Biochemist: The target is a YolD-like family protein from the Terrabacteria group: MHNYVDRGIIKWAPFDALVGYQGLLSELRYKLGKKDKPLLSEDQFEELNRTLNFVYHHQIEIIVEYYHDGYTKTSYGKIKRLDFIHKQIILSTYEKIDSTSILDLTYS

The starting binder is a nanobody, numbered sequentially along its chain: QLQLVESGGGLVQAGGSMRLSCAASFNIDIYDMGWHRQAPGKQRELVAKIDLDEANYADSVKGRFTISRDNTKNTVYLQMNSLKVEDTAVYYCAARDFLGRNLYWGQGTQVTVSS

In silico complex, binder last:
């Protein structure tokens, strides 16, 4: 029943309306770009545990690669504390990272 | 390969004491360590556990058993005092890694408490 007719006046659209439309497109692209959390094998988990133990014991600076909300992210620091209750690592920057989200640990 | 080896079990008179040891082949600094037991015909049950912060005990052993860890020797202990016949079981050392995926078990050591 409703037919939309392009009036050919889009070039006069308010700048705020065009900016809002571009913001909506950016938010949609962010959602569509999300990927599922990578699955790690048992061997990969065992290696992550060994690396975590080693760098914690020796207080080595690391790069933590982790999954968050559809994207892989990176943080840097030493492991300041291991929170067994909340299952989080706490970096020297006081950033908290869920241990279940960790994908890789490398030496800086 | 991660290994846990229990020792110190055997026969003891009721009211006696026994100390179990669990030697790990790996650094236990980041592991949540514990002792479980399984009596004949029963399910395996948690006895005691110890993380970096504190120890926790089953109600049936509180005040009688003490868990401790020596990270420099990669060893966990269970001091068992005032033993009762109902403490008779196979005792298993367990380790849970920090990433929380796996729970590792030792082979077990028999504790038998006679009246």
């Amino acid at each position: 029943m409703h037919n939309y007719v392009d009036r050919g006046i889009i070039k006069w659209a308010p700048f705020d309306a065009l900016v809002g439309y571009q913001g909506l497109l950016s938010e949609l692209r962010y959602k569509l770009g999300k990927k599922d959390k990578p699955l790690l094998s048992e061997d990969q988990f065992e290696e992550l545990n060994r690396t975590l133990n080693f760098v914690y014991h020796h207080q080595i600076e690391i790069i933590v690669e982790y999954y968050h909300d559809g994207y892989t992210k990176t943080s840097y620091g030493k492991i300041k504390r291991l929170d067994f209750i909340h299952k989080q690592i706490i970096l020297s920057t006081y950033e908290k990272i869920d241990s279940t989200s960790i994908l890789d640990l490398t030496y800086s | 390969q991660l290994q846990l080896v229990e020792s110190g079990g055997g026969l003891v008179q009721a009211g006696g004491s026994m100390r179990l040891s669990c030697a790990a082949s790996f650094n236990i600094d980041i592991y949540d360590m514990g002792w479980h037991r399984q009596a004949p015909g029963k399910q395996r049950e948690l006895v005691a556990k110890i993380d970096l912060d504190e120890a926790n005990y089953a109600d049936s052993v509180k005040g009688r058993f003490t868990i401790s860890r020596d990270n420099t020797k990669n060893t966990v202990y269970l001091q068992m005092n005032s033993l009762k016949v109902e403490d008779t079981a196979v005792y298993y050392c367990a380790a849970r890694d920090f990433l929380g995926r796996n729970l590792y078990w030792g082979q077990g050591t028999q504790v038998t408490v006679s009246s």

Structural biologist: Every complex here is modelled, and every binding outcome is a prediction rather than a measurement.

Biochemist: What does the binder replacement Tyr31Asp do?

Structural biologist: Tyr31, in CDR1, only grazes target Phe84. By the model, the mutant is less likely to bind than the start. It cannot be placed reliably, and so light a contact does not explain the loss.

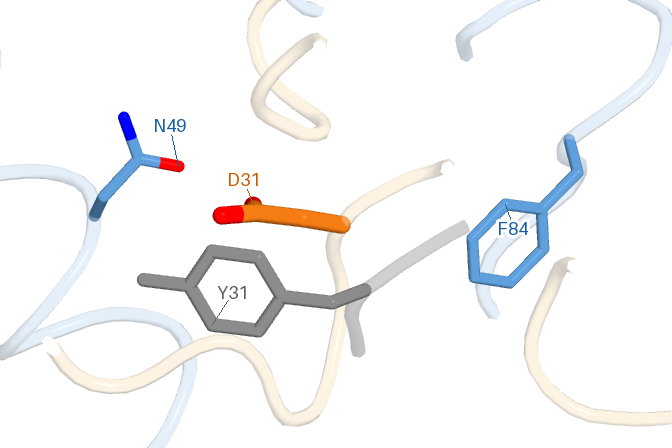
Tyr31Asp near target Asn49 and Phe84, with the old side chain gray, the new one orange and target residues blue. Here and below, any dashes link polar atoms that lie close in one sampled model; the text counts only contacts that most of the models share.

Biochemist: What about Leu99Lys, in CDR3?

Structural biologist: Leu99 rests against target Leu48, Asn49, Leu52 and Ser99. Predicted binding becomes less likely than for the start, and no dependable pose emerges. A charge is probably unwelcome between those leucines.

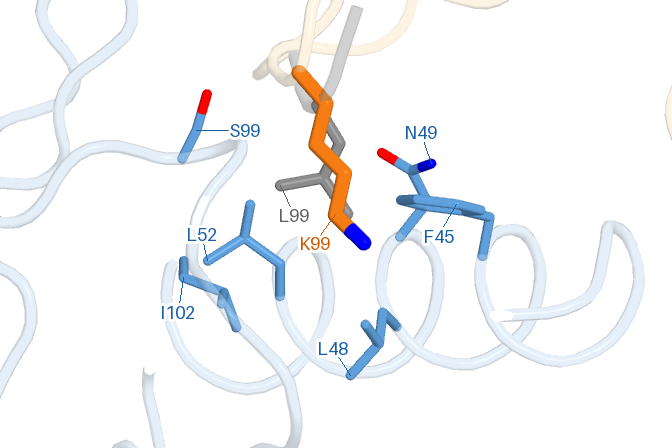
Leu99Lys laid onto the earlier design's pose, near target Leu48, Asn49, Leu52 and Ser99.

Biochemist: And Leu99Ser?

Structural biologist: This replaces the same nestled leucine, and the model again finds binding less likely than for the start. The pose is uncertain, but serine is presumably too small and polar to fill the site.

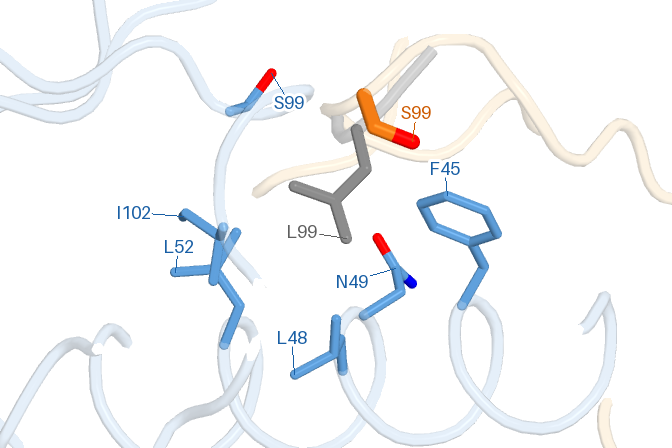
Leu99Ser near target Leu48, Asn49, Leu52 and Ser99.

Biochemist: How does Asp97Gly fare?

Structural biologist: Asp97, in CDR3, lies against target Asn49 and hydrogen-bonds to it. The mutant is far more likely to bind, by the model, and becomes the best design so far. Glycine hardly reaches Asn49, but binder Ile30 now meets that residue, binder Leu2 touches target Glu46, and binder Arg101 gains a backbone hydrogen bond to target Glu42. Removing the side chain may let the loops settle against the target helix.

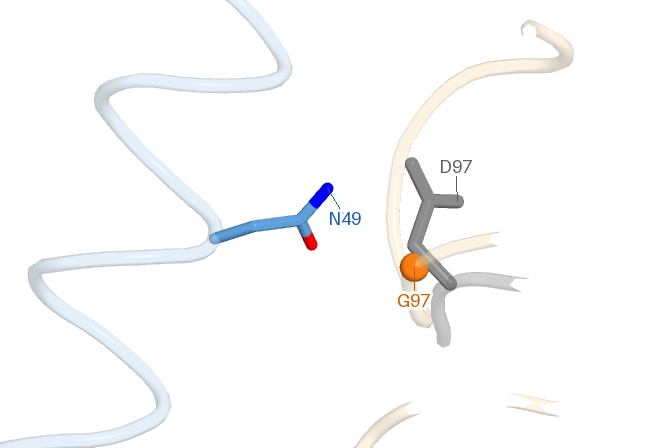
Asp97Gly beside target Asn49.

Biochemist: With Gly97 kept, what does Leu52Arg do?

Structural biologist: The binder's Leu52, in CDR2, leans on target Phe84. The modelled chance of binding is about the same, so leucine stays. Arginine still touches Phe84, and binder Asp32 gains a salt bridge to target Lys87, but hydrogen bonds to target Glu42 and Glu46 disappear. These changes may cancel.

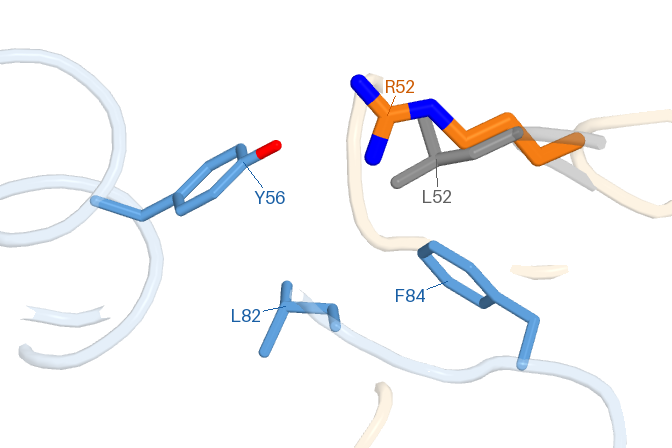
Leu52Arg near target Tyr56, Leu82 and Phe84.

Biochemist: What happens with Leu99Tyr?

Structural biologist: Leu99 sits by target Leu48 and Leu52, its backbone hydrogen-bonded to target Asn49. The model makes this mutant far less likely to bind than the best design so far. Tyrosine also reaches target Phe45 and Ile102, but binder Arg101 and Asn102 lose their backbone hydrogen bonds to target Glu42. The larger ring probably displaces CDR3.

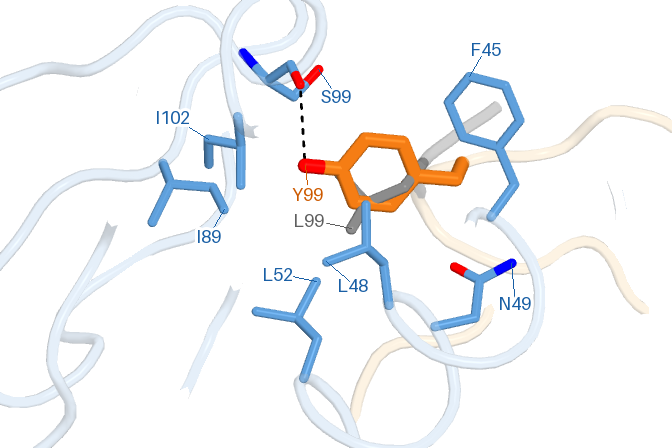
Leu99Tyr among target Phe45, Leu48, Asn49, Leu52 and Ile102.

Biochemist: And Asn102Arg?

Structural biologist: Asn102, in CDR3, touches target Glu42 and makes a backbone hydrogen bond to it. Binding is predicted to be far more likely, making this the best design so far. Arginine keeps those contacts, lies along target Glu46 and forms a salt bridge with target Asp43. A long, positive side chain seems well matched to this acidic stretch of helix.

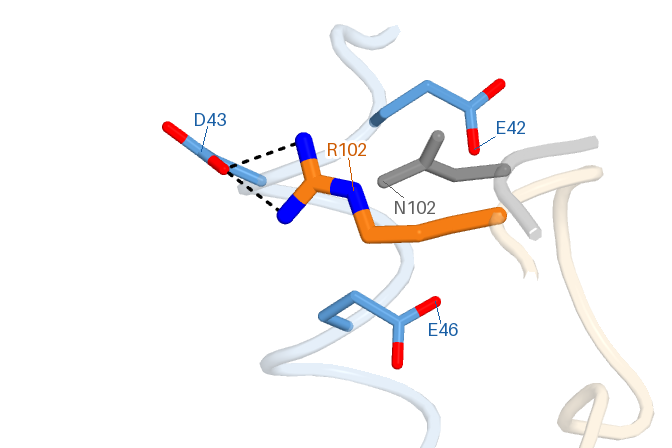
Asn102Arg beside target Glu42, Asp43 and Glu46.

Biochemist: Carrying Gly97 and Arg102 forward, what about Leu99His?

Structural biologist: Leu99 still contacts target Leu48, Asn49, Leu52 and Ser99. With histidine, the design is far less likely to bind, by the model. The ring reaches target Phe45 and adds a hydrogen bond to Asn49, but a polar ring apparently substitutes poorly for leucine's branched hydrocarbon.

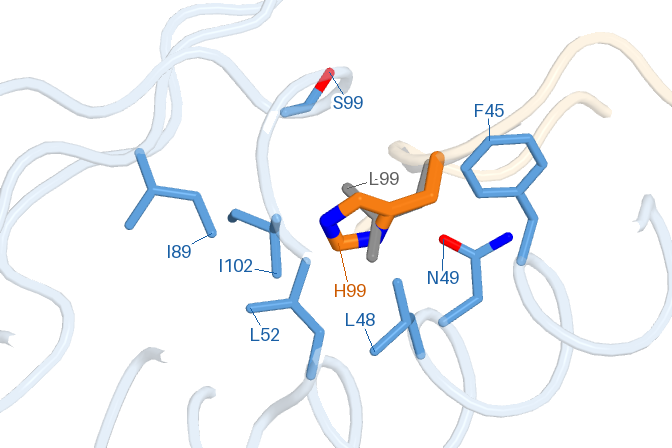
Leu99His among target Phe45, Leu48, Asn49 and Leu52.

Biochemist: What does Asp32Phe change?

Structural biologist: Asp32, in CDR1, abuts target Phe84. The model rates this mutant less likely to bind than the best design so far. Phenylalanine also meets Phe84, but binder Arg96 now lies near target Lys87, and binder Arg102 leaves target Glu46. The aspartate may have been offsetting repulsion between positive charges.

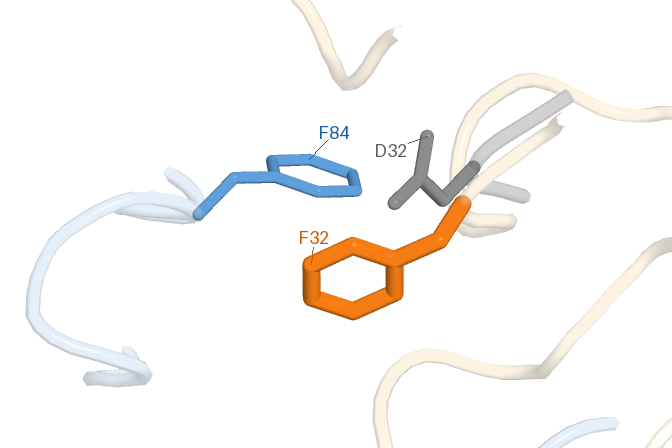
Asp32Phe beside target Phe84.

Biochemist: How does Leu52Arg behave with Arg102 present?

Structural biologist: Here the binder's Leu52 touches target Leu82 and Phe84. The predicted likelihood of binding is essentially unchanged, and leucine is retained. Arginine trades the Leu82 contact for a hydrogen bond to target Tyr56, seemingly an even exchange.

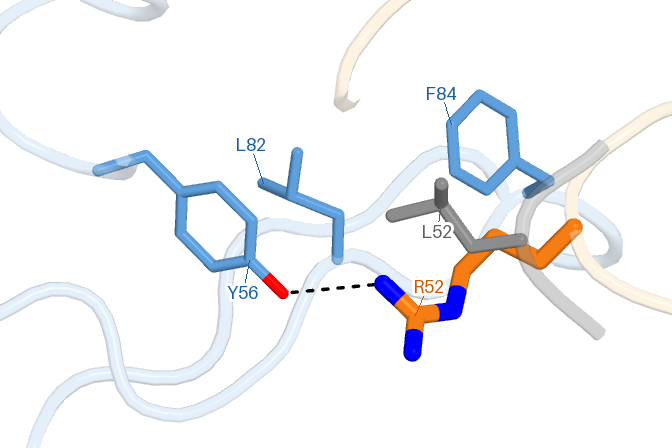
Leu52Arg with target Tyr56, Leu82 and Phe84.

Biochemist: What about Ile30Leu?

Structural biologist: Ile30, in CDR1, fits against target Asn49, Leu52, Asn53, Tyr56 and Leu82. Modelled binding is less likely than for the best design so far. Leucine misses Asn49, and binder Leu99 loses touch with target Leu52. Since the two side chains are equal in size, the branching position probably matters.

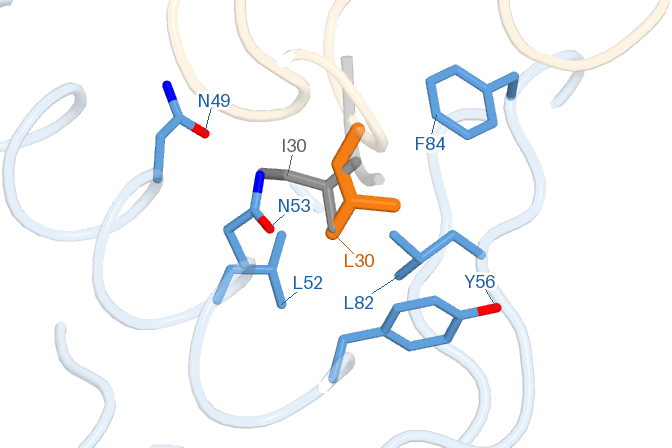
Ile30Leu among target Asn49, Leu52, Asn53, Tyr56 and Leu82.

Biochemist: And Gly97Leu?

Structural biologist: Gly97 just brushes target Asn49. By the model, leucine leaves the design far less likely to bind. It presses on Asn49 while binder Ile30 loses that contact, suggesting crowding that outweighs a new salt bridge from binder Arg102 to target Glu46.

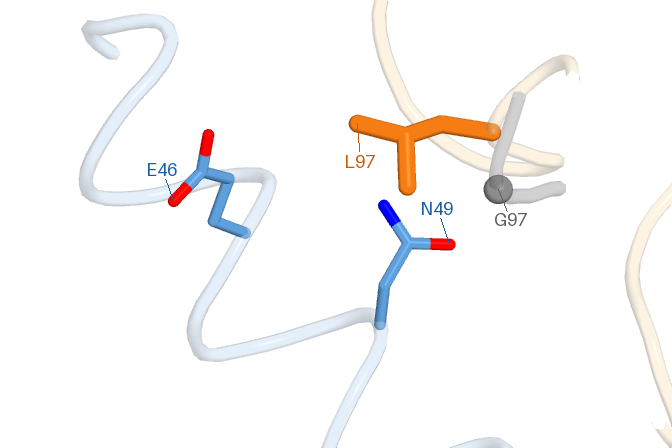
Gly97Leu near target Glu46 and Asn49.

Biochemist: What does Leu99Tyr do alongside Arg102?

Structural biologist: Leu99 occupies its usual place by target Leu48 and Leu52. The prediction is again far less likely binding than for the best design so far. Tyrosine reaches target Phe45, while binder Ile30, Asp51 and Phe98 lose contact with target Asn49, Phe84 and Leu82, respectively. Its bulk appears to disturb the wider fit.

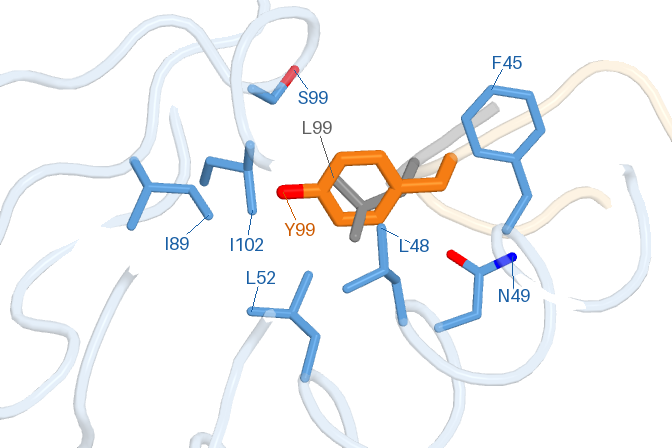
Leu99Tyr with target Phe45, Leu48, Asn49 and Leu52.

Biochemist: How does Gly97His compare?

Structural biologist: Glycine makes only glancing contact with target Asn49. The histidine mutant is far less likely to bind in the model. It hydrogen-bonds to target Asn49 and Asn53, but binder Asn27 loses its backbone hydrogen bond to Asn53, and binder Ile30 leaves Asn49. The new bonds seem to come at CDR1's expense.

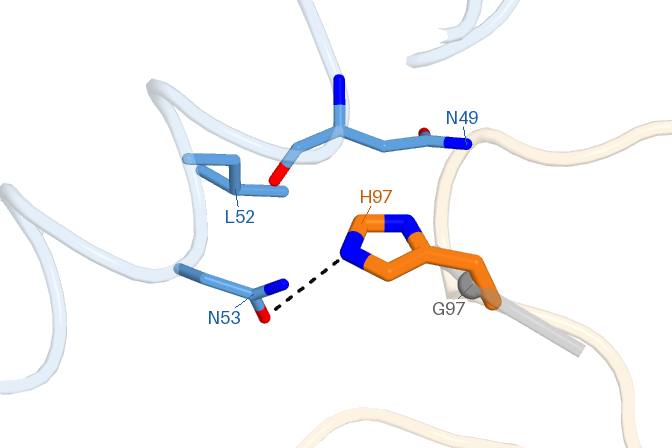
Gly97His beside target Asn49, Leu52 and Asn53.

Biochemist: What happens with Asp51Val?

Structural biologist: Asp51, in CDR2, borders target Phe84. Valine makes predicted binding less likely, so aspartate stays. The Phe84 contact persists, and changes elsewhere are mixed: binder Tyr31 gains a hydrogen bond to target Glu46, while binder Arg102 stops resting on it. The contacts offer no clear explanation.

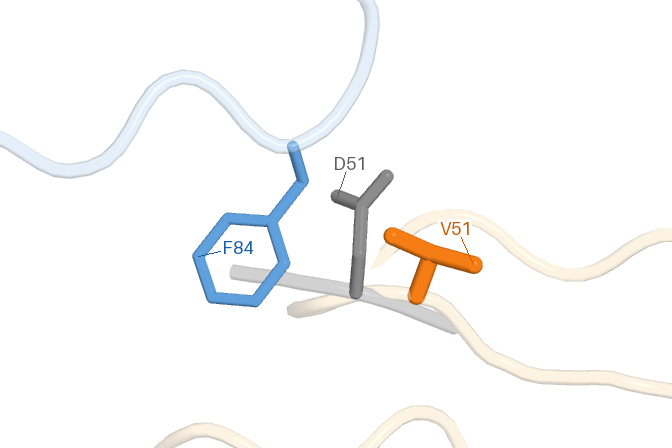
Asp51Val beside target Phe84.

Biochemist: And Arg102His?

Structural biologist: Arg102 spans target Glu42 and Glu46 and pairs with target Asp43. The model judges the mutant less likely to bind than the best design so far. Histidine holds on to Glu42 alone, probably because it is shorter and mostly uncharged, like the earlier asparagine.

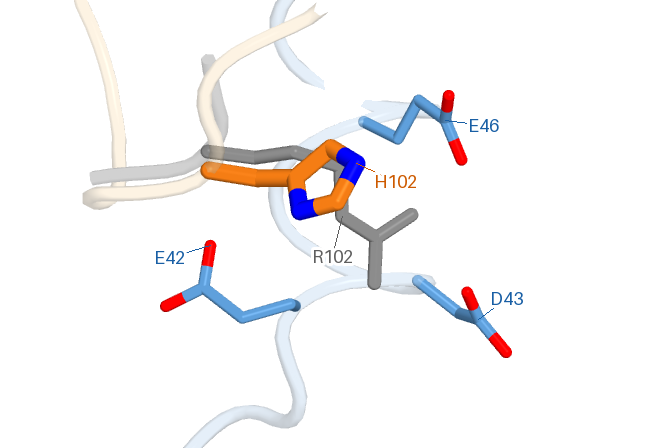
Arg102His near target Glu42, Asp43 and Glu46.

Biochemist: What about Leu52Asp?

Structural biologist: The binder's Leu52 lies against target Leu82 and Phe84. This mutant is more likely to bind, by the model, and becomes the best design so far. Aspartate keeps only Phe84, and binder Asn27 gains contact with target His57. A negative charge may suit a region bearing target Arg81 and Lys87, but arginine here was tolerated, so the reason is uncertain.

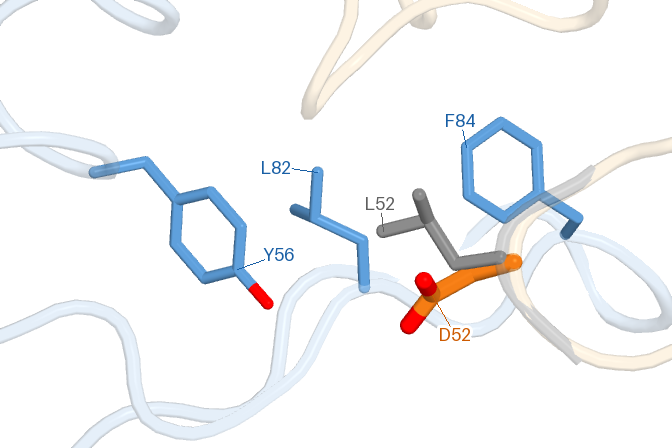
Leu52Asp near target Tyr56, Leu82 and Phe84.

Biochemist: With Asp52 included, how does Gly97Gln fare?

Structural biologist: Gly97 still scarcely meets target Asn49. The model finds binding less likely with glutamine, so glycine stays. Glutamine hydrogen-bonds to target Glu42 and Asn49, but binder Asp53 loses its salt bridge to target Arg81. A side chain here again appears to shift the surrounding loops.

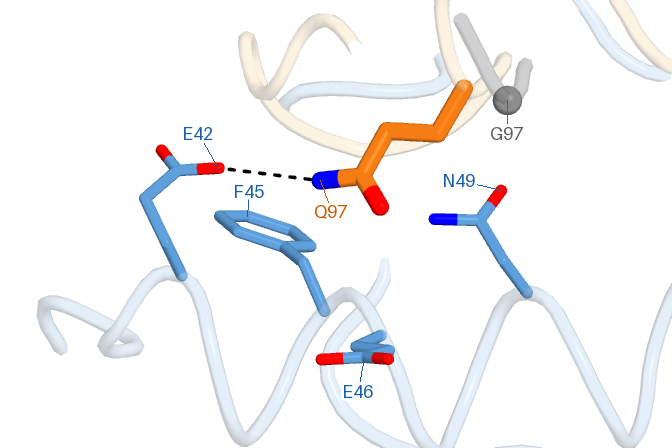
Gly97Gln among target Glu42, Phe45, Glu46 and Asn49.

Biochemist: Which design is best overall?

Structural biologist: Asp97Gly + Asn102Arg + Leu52Asp, which has a confidently modelled interface and is predicted to be far more likely to bind than the start. Its sequence is: QLQLVESGGGLVQAGGSMRLSCAASFNIDIYDMGWHRQAPGKQRELVAKIDDDEANYADSVKGRFTISRDNTKNTVYLQMNSLKVEDTAVYYCAARGFLGRRLYWGQGTQVTVSS

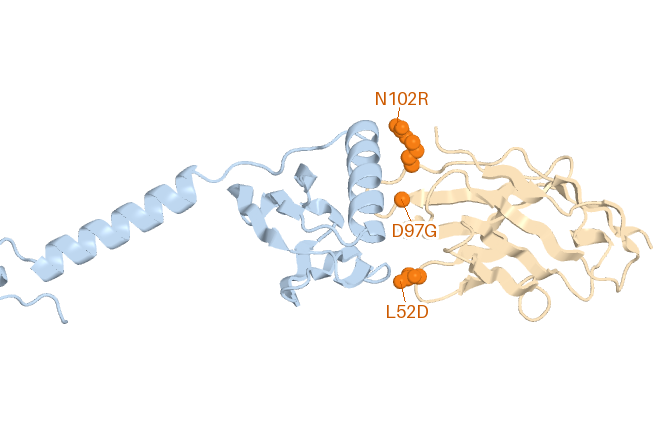
The whole final complex, with the target pale blue, the binder pale orange and the side chains that differ from the start as orange spheres.

Biochemist: So what does this target want from a binder?

Structural biologist: The predictions favor a closely fitted hydrophobic core of binder Ile30, Phe98 and Leu99 around target Leu52. Phe98 also reaches target Leu82, Phe84 and Ile89, though no mutant tests it. Isoleucine is preferred to leucine at binder position 30, and leucine at 99 to lysine, serine or an aromatic ring. Position 97 does best as glycine, apparently leaving room for target Asn49.

Around that core, they favor a long positive side chain at binder position 102, facing target Glu42, Asp43 and Glu46, and aspartates at binder positions 32, 51 and 52, beside target Phe84. They disfavor aspartate in place of binder Tyr31, the hydrophobic replacements tried at 32 and 51, and extra bulk at 97 or 99, even when it brings new contacts or hydrogen bonds.